Scientist: The target is the UPF0102 protein HOB18_07025 from Nitrospinaceae.
Target sequence: MTEKRLKLGREGEDAAVAFLKDKGYRIIQKNFRSKLGEIDIIAQQKETVIFIEVKSRASHQFGHPFNAITPAKQGKIIQVAQSFLAKHRLMGNPARFDVVGLTIDPGNAKAFQIELLENAFQIS
Starting binder sequence: MKEYLKKMQKFVRRYFLELAEENDIEEDIAEEFIDYFIENASKFPPPLDNETVIKEFAKKKRAERAKQ

Modelled complex:
């Protein structure tokens, strides 16, 4: 059976933002766009600038790891993040890349949930 | 209830309403399914995808309507 593509949309973005605030993140920017690409959420926790990709998944698999921001997507996120840091004079701050996942998975004890994966990928 | 849980439920509702439309499922049946899903999510048989679950629910509701 072909799994239906799950689009994040405004409701999913709002859920992700609210979740991050509940985790103590301070939201700086949403839907940051540049010629280099896009970043879904930019937040800060103390001095650390956190760049967040929001993934949504319609899956019956419980515990499925957050797949797989492709290497190409990671590269674009890193480029945009570096541009943001330079523009805002934050190149001296620690930076981190997180993923927020929204999952709708029937037949599971947590049929829908929001999860956070800190340090999902690194600048290599 | 925490704010992000309220917003997650709105996300779930939007998802299933769109899925119902794509599968020609009546909106009132879809709304009933969504309420049931949110309250009873652990009762669905695994391992099913979301499309199958709402389709089977709709099939049952259509059959119930035909008996009225």
């Amino acid at each position: 059976m072909t799994e239906k593509r799950l689009k994040l949309g405004r409701e999913g973005e709002d859920a992700a933002v609210a979740f991050l605030k509940d985790k103590g993140y301070r939201i700086i920017q949403k839907n940051f766009r540049s010629k280099l690409g896009e970043i879904d959420i930019i937040a800060q926790q103390k001095e650390t600038v956190i760049f967040i990709e929001v993934k949504s998944r319609a899956s019956h698999q419980f515990g499925h790891p957050f797949n797989a921001i492709t290497p190409a997507k990671q590269g674009k996120i890193i480029q945009v993040a570096q541009s943001f840091l330079a523009k805002h004079r934050l190149m001296g701050n620690p930076a981190r890349f997180d993923v927020v996942g929204l999952t709708i998975d029937p037949g599971n004890a947590k049929a829908f949930q929001i999860e956070l994966l800190e340090n999902a990928f690194q600048i290599s | 209830m925490k704010e992000y849980l309220k917003k997650m439920q709105k996300f779930v509702r939007r998802y299933f309403l769109e899925l119902a439309e794509e599968n020609d499922i009546e909106e009132d049946i879809a709304e009933e399914f969504i309420d049931y899903f949110i309250e009873n999510a652990s009762k669905f048989p695994p391992p099913l995808d979301n499309e199958t679950v709402i389709k089977e629910f709709a099939k049952k509701k259509r059959a119930e309507r035909a008996k009225q």
All the structures and all the effects on binding we discuss are calculated; none has been measured. First variant: Tyr4 to Arg together with Asn50 to Leu. What's the verdict?

Colleague: Tyr4 sits on the binder's first helix, against the target's Ala18, Phe19 and Asp22. Asn50, on the third helix, lies on the target's Pro106, and its side chain hydrogen-bonds to the backbone of Ile104. The predicted verdict is unfavourable, with much weaker binding, so the start remains the running best. The model gives no trustworthy placement for the new side chains. One possible reason is that Arg puts a charge where an aromatic ring had covered Ala18 and Phe19, but the two swaps came together and can't be separated.

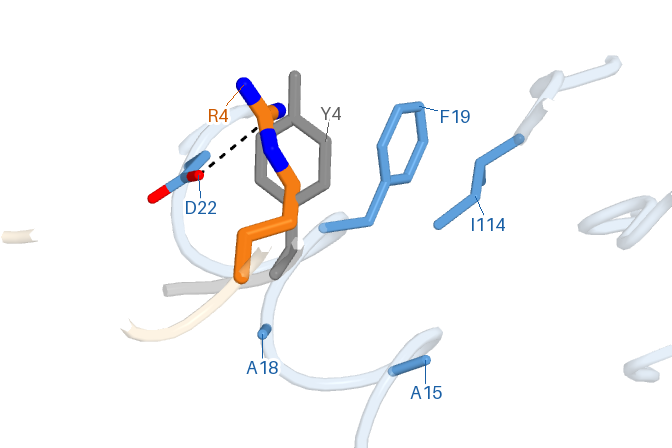
Binder Tyr4 to Arg, with the old side chain in gray, the new one in orange and target residues including Ala18, Phe19 and Asp22 in blue. In every panel, a dashed line is a polar contact in that particular model; the discussion ignores those that don't recur across predictions.

Scientist: Next, Phe11 to Tyr with Tyr15 to Arg. Which direction does the affinity for the target move?

Colleague: Both residues are on the first helix. Phe11 reaches the target's Leu6, Leu8, Glu11, Gly12, Leu102 and Ile104, while Tyr15 touches Leu6 and Ile104. Predicted affinity moves downward, and the running best is unchanged. Again the new contacts can't be read with confidence. Perhaps the added hydroxyl and the added charge both sit poorly among so many greasy target residues, though the pair doesn't show which swap costs more.

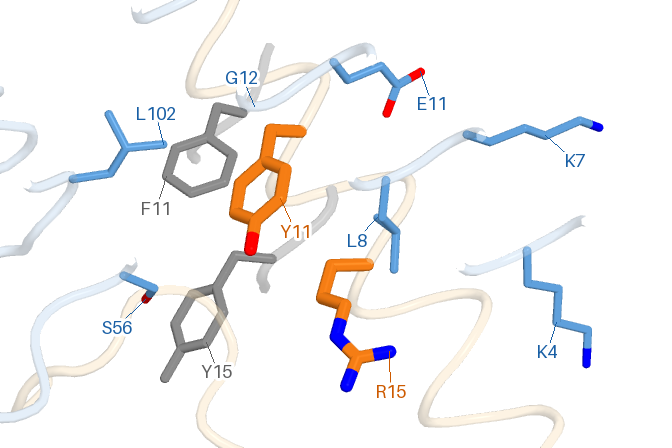
Binder Phe11 to Tyr and Tyr15 to Arg, near target residues including Leu8, Glu11, Gly12 and Leu102.

Scientist: Now a single swap, Gln9 to Trp. Would you label it gain, loss or neutral?

Colleague: Gln9, on the first helix, rests on the target's Phe112. The predicted label is neutral, so the running best stays. Trp9 rests on the same Phe112. Around it, Leu5 picks up Phe112 and Met8 picks up Ala15, but Met8 lets go of Gln113, Ile38 lets go of Phe112, and Asn50 loses its hydrogen bond to Ile104. These gains and losses may roughly cancel.

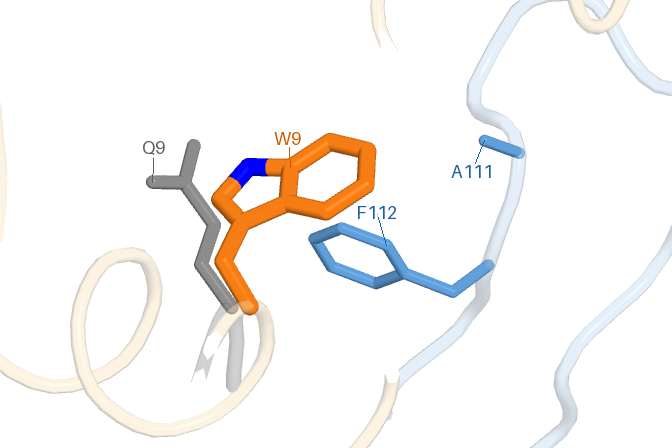
Binder Gln9 to Trp, beside the target's Ala111 and Phe112.

Scientist: What is the net effect of altering the running best with Lys2 to Asn and Asp49 to Met?

Colleague: Lys2, in the loop before the first helix, forms a salt bridge with the target's Asp22. Asp49, in the loop before the third helix, only grazes Pro106. The model expects a large net loss in binding, and the running best holds. There is no reliable pose to show what the new residues do. Asn can't keep the salt bridge, since it carries no charge, but whether that or the Asp49 swap does the damage is unknown.

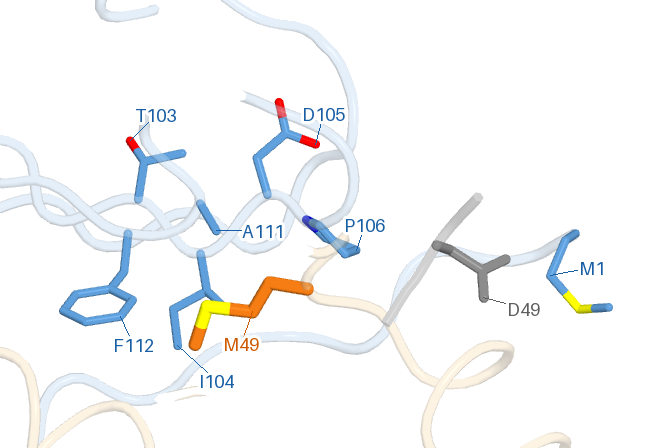
Binder Asp49 to Met, laid onto the earlier design's pose, near target residues including Ile104, Asp105 and Pro106.

Scientist: Take Ser42 to Asp. Is that variant a stronger or weaker binder than the running best?

Colleague: Ser42, on the second helix, is at the margin, just reaching the target's Asn108 and Ala109. The prediction is neither: it's about on par, and the running best stays. Asp42 still brushes Ala109 but no longer Asn108. A position with so little contact probably has little to win or lose.

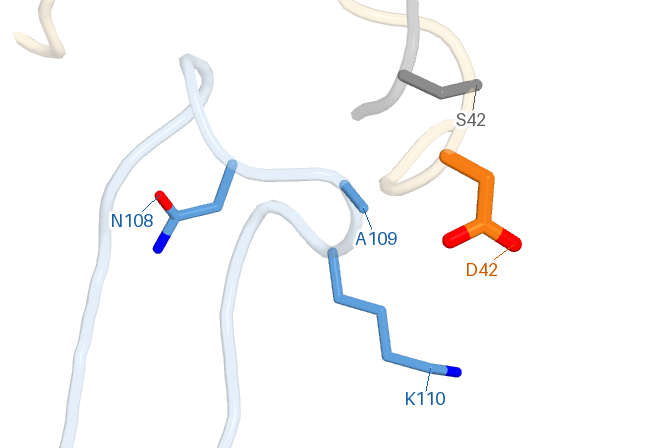
Binder Ser42 to Asp, near the target's Asn108, Ala109 and Lys110.

Scientist: Then Pro47 to Gly with Asn50 to Phe. Does the binder attach better than before?

Colleague: Pro47, in the loop before the third helix, has slight contact with the target's His60. Asn50 still has its place on Pro106 and its hydrogen bond to the Ile104 backbone. Yes, the binder is predicted to attach much better, and this variant becomes the running best. Phe50 now covers the target's Ala58, Ser59, Ile104 and Pro106, while Gly47 skims Ser59 and Gln61. A large aromatic ring plausibly suits that mostly nonpolar patch better than a polar Asn, but the swaps arrived together, so the credit can't be assigned.

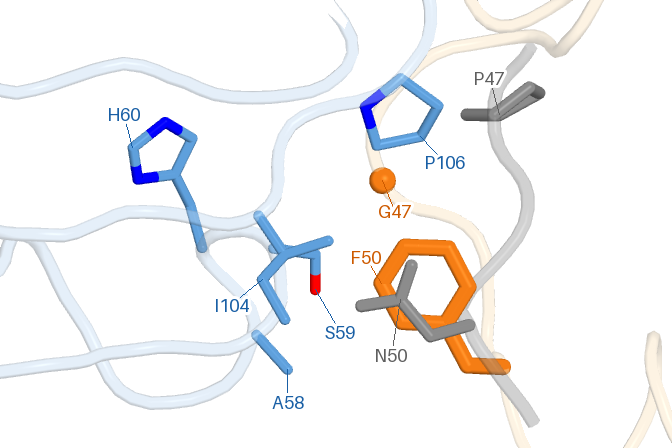
Binder Pro47 to Gly and Asn50 to Phe, near the target's Ala58, Ser59, His60, Ile104 and Pro106.

Scientist: On that new background, Phe11 to His with Phe37 to Ile. What's the verdict?

Colleague: Phe11 touches the target's Leu6, Leu8, Glu11, Gly12, Ser56 and Leu102. Phe37, on the second helix, touches Ile104, Pro106 and Ala111. Unfavourable: binding is predicted to be far weaker, and the running best is kept. The variant's own pose is too uncertain to interpret. His is more polar than Phe and Ile is smaller, so both sites may lose greasy cover, in shares we can't tell apart.

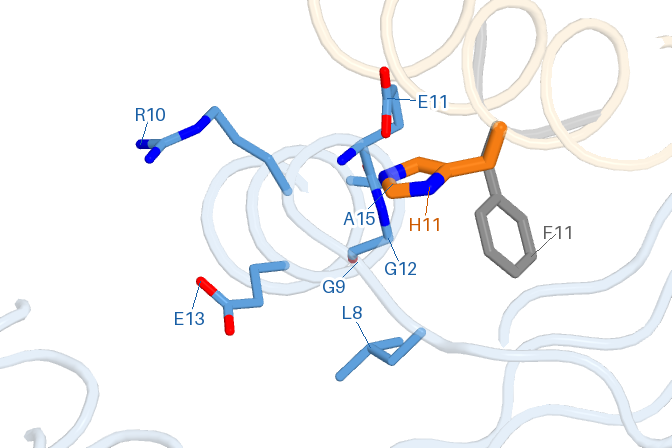
Binder Phe11 to His, laid onto the earlier design's pose, near target residues including Leu8, Glu11 and Gly12.

Scientist: Lys2 to Pro, on its own. Which way does affinity move?

Colleague: Lys2 is still in its salt bridge with the target's Asp22. The predicted move is upward, and the variant becomes the running best. Pro2 has no lasting contact with the target, so the contacts don't explain the gain. They do suggest that the salt bridge wasn't essential.

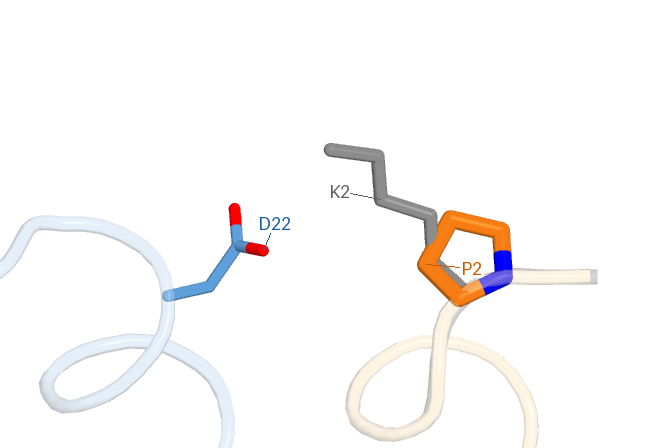
Binder Lys2 to Pro, beside the target's Asp22.

Scientist: Phe37 to Tyr. Gain, loss or neutral?

Colleague: At this stage Phe37 lies on the target's Pro106 and Ala111. It's a predicted loss, so the running best stands. Tyr37 keeps Ala111 and its side chain gains hydrogen bonds to the backbones of Ile104 and Ala111, but it gives up Pro106. Nearby, Phe44 also loses Pro106, and Phe50 loses Ala58 and Ser59. The new hydrogen bonds apparently don't repay the lost nonpolar contact.

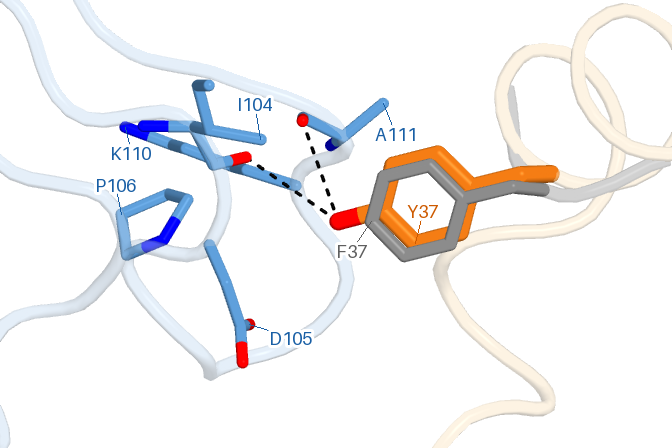
Binder Phe37 to Tyr, near target residues including Ile104, Pro106 and Ala111.

Scientist: What is the net effect of Lys7 to Tyr?

Colleague: Lys7, on the first helix, sits against the target's Asp14 and Ala15. A net loss in binding is predicted, and the running best doesn't change. Tyr7 touches Asp14, Ala15 and Ala18 as well, so contact alone doesn't account for the loss. A likely reason is that the swap removes a positive charge from beside the acidic Asp14.

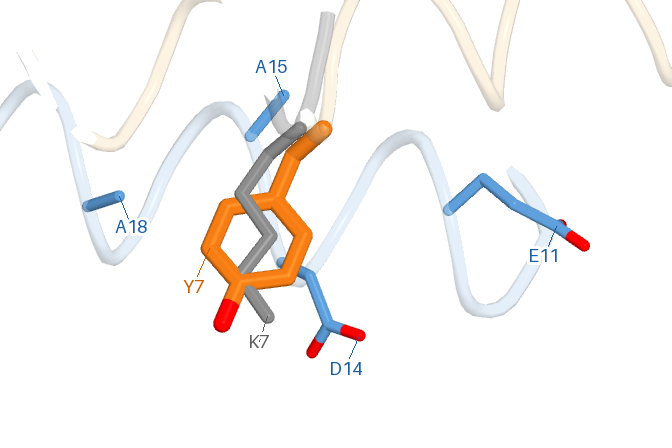
Binder Lys7 to Tyr, near the target's Glu11, Asp14, Ala15 and Ala18.

Scientist: And Met8 to Phe: stronger or weaker than the running best?

Colleague: Met8, on the first helix, reaches the target's Ala15, Leu102, Phe112 and Ile114. The variant is computed to be much weaker, so it's set aside. Phe8 keeps Leu102, Phe112 and Ile114 and adds Gln113, but loses Ala15. Leu5 and Gln9 both lose Phe112, and Phe16 loses Ile104. The stiffer ring may fit this spot less well than flexible Met, though the contacts hardly account for so large a drop.

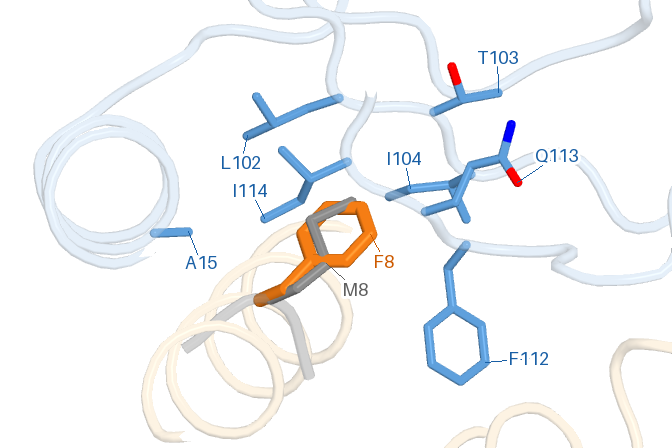
Binder Met8 to Phe, near target residues including Ala15, Leu102, Phe112 and Ile114.

Scientist: Does Pro45 to Phe make the binder attach better?

Colleague: Pro45, in the loop after the second helix, has only marginal contact with the target's Pro106. No, it's predicted to attach less well, and the running best is retained. Phe45 finds no stable partner on the target. A large greasy side chain left without a partner is a plausible burden.

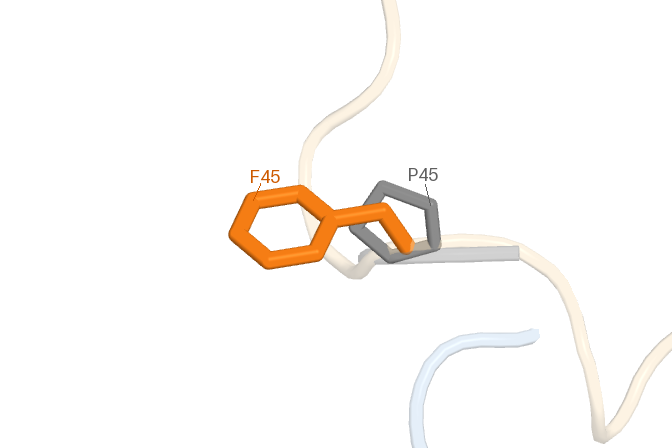
Binder Pro45 to Phe, with no target residue close enough to be drawn.

Scientist: Gly47 to Glu. The verdict?

Colleague: Gly47 uses its backbone to hydrogen-bond to the target's Asp105. Neutral: predicted binding is unchanged, and so is the running best. Glu47 lies on His60 and Gln61 instead, and neighbouring Pro46 gains a backbone hydrogen bond with His60. The new contacts seem only to make up for the lost one.

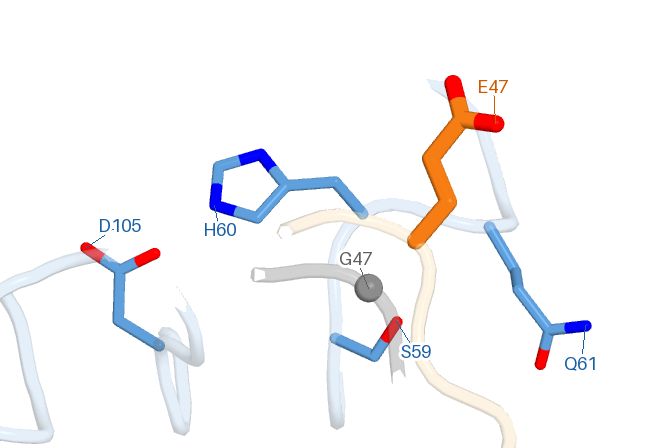
Binder Gly47 to Glu, near the target's Ser59, His60, Gln61 and Asp105.

Scientist: Tyr15 to Gln. Which direction does affinity take?

Colleague: Tyr15 now rests on the target's Leu6, Ala58 and Ile104. Upward, by the model's estimate, and this variant becomes the running best. Gln15's side chain hydrogen-bonds to the backbone of the target's Lys7. Elsewhere Phe37 gains Ile104 and Phe112, and Ile38 gains Phe112, while Leu5 and Gln9 lose Phe112 and Met8 loses Ala15. The smaller, polar Gln may do better by pairing with exposed backbone, but that's tentative.

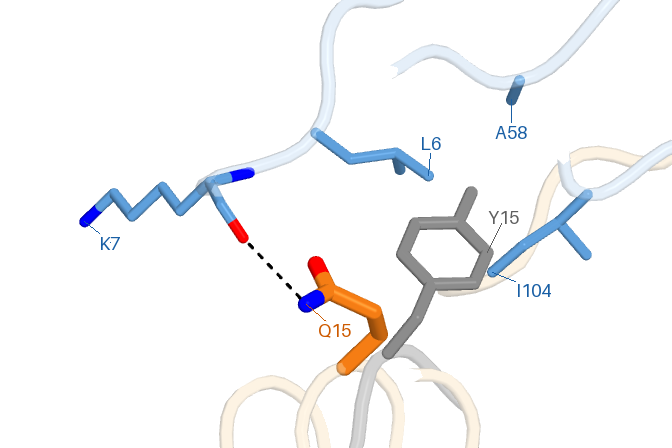
Binder Tyr15 to Gln, near the target's Leu6, Lys7, Ala58 and Ile104.

Scientist: Gly47 to Glu again, this time with Phe50 to Arg. Gain, loss or neutral?

Colleague: Gly47 now just grazes the target's His60, and Phe50 covers Leu6, Ala58, Ile104 and Pro106. It's a loss, and a large one by prediction, so the running best remains. No dependable pose comes with it. Glu47 alone was neutral on a slightly earlier background, which points to Arg50: a charge probably suits this nonpolar patch badly.

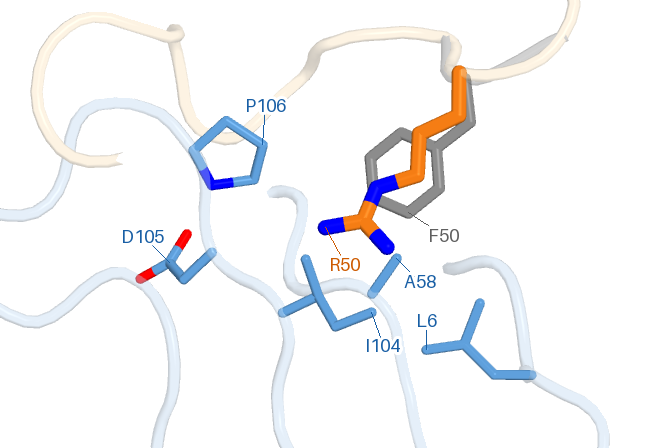
Binder Phe50 to Arg, laid onto the earlier design's pose, near target residues including Leu6, Ala58, Ile104 and Pro106.

Scientist: What is the net effect of Glu3 to Asp with Phe11 to Leu?

Colleague: Glu3, early in the first helix, scarcely meets the target's Ala18. Phe11 touches Leu6, Leu8, Glu11, Gly12, Ser56, Leu102 and Ile104. A large net loss is predicted, and the running best is untouched. The new contacts can't be resolved. Leu is greasy but smaller than Phe and has no ring, so it may fill the site less well, though the Glu3 swap could contribute.

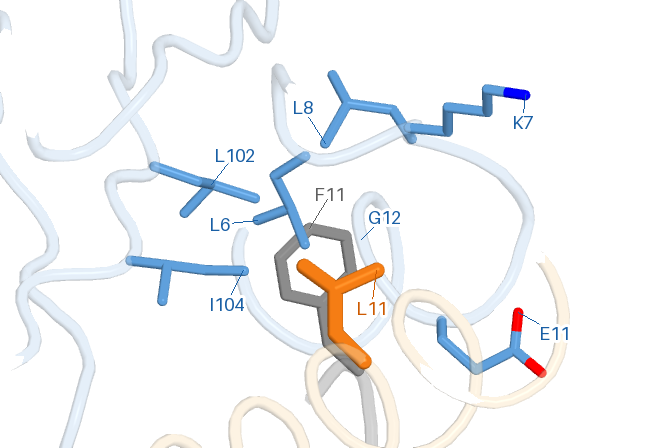
Binder Phe11 to Leu, near target residues including Leu6, Leu8, Glu11, Leu102 and Ile104.

Scientist: That was the last variant. Which design is the overall best?

Colleague: The one carrying Pro2, Gln15, Gly47 and Phe50, predicted to bind far better than the start.
Final binder sequence: MPEYLKKMQKFVRRQFLELAEENDIEEDIAEEFIDYFIENASKFPPGLDFETVIKEFAKKKRAERAKQ

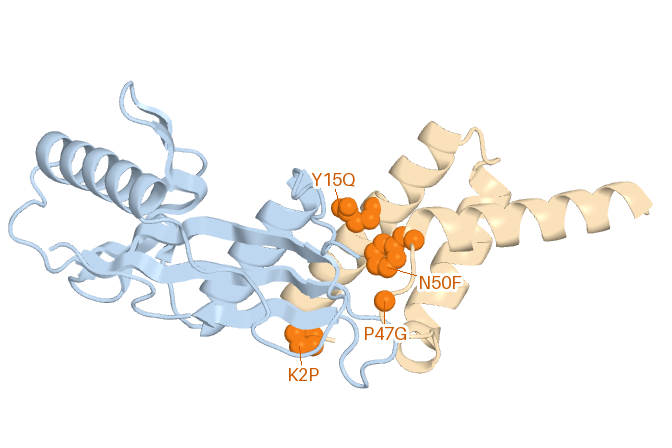
The whole final complex, with the target in pale blue, the binder in pale orange and the side chains that differ from the start as orange spheres.

Scientist: So what does this target want from a binder?

Colleague: The predictions favor a greasy, well-filled core. Phe11 sits among the target's Leu6, Leu8, Leu102 and Ile104; Tyr, His and Leu there all came out worse, though each had a companion swap. Phe37 should stay Phe, since Tyr alone weakened predicted binding. Met8 should stay Met, because even Phe cost a lot. At position 50 an aromatic ring over Ala58, Ile104 and Pro106 looks best, and a charge there looks harmful.

Along the first helix, Lys7 is worth keeping beside Asp14, and Tyr4 against Ala18 and Phe19 is probably worth keeping too, although it was only tested as part of a pair. Position 15 favors polar, uncharged Gln over Tyr; Arg there was tried only in a losing pair. Position 2 does better with Pro than with Lys, for reasons the contacts don't show.

Positions 9, 42 and 47 each tolerated a single swap, so they offer freedom more than affinity. What to avoid is a charge or extra polarity in the greasy core, and a bulky greasy residue at position 45, where it finds nothing to hold.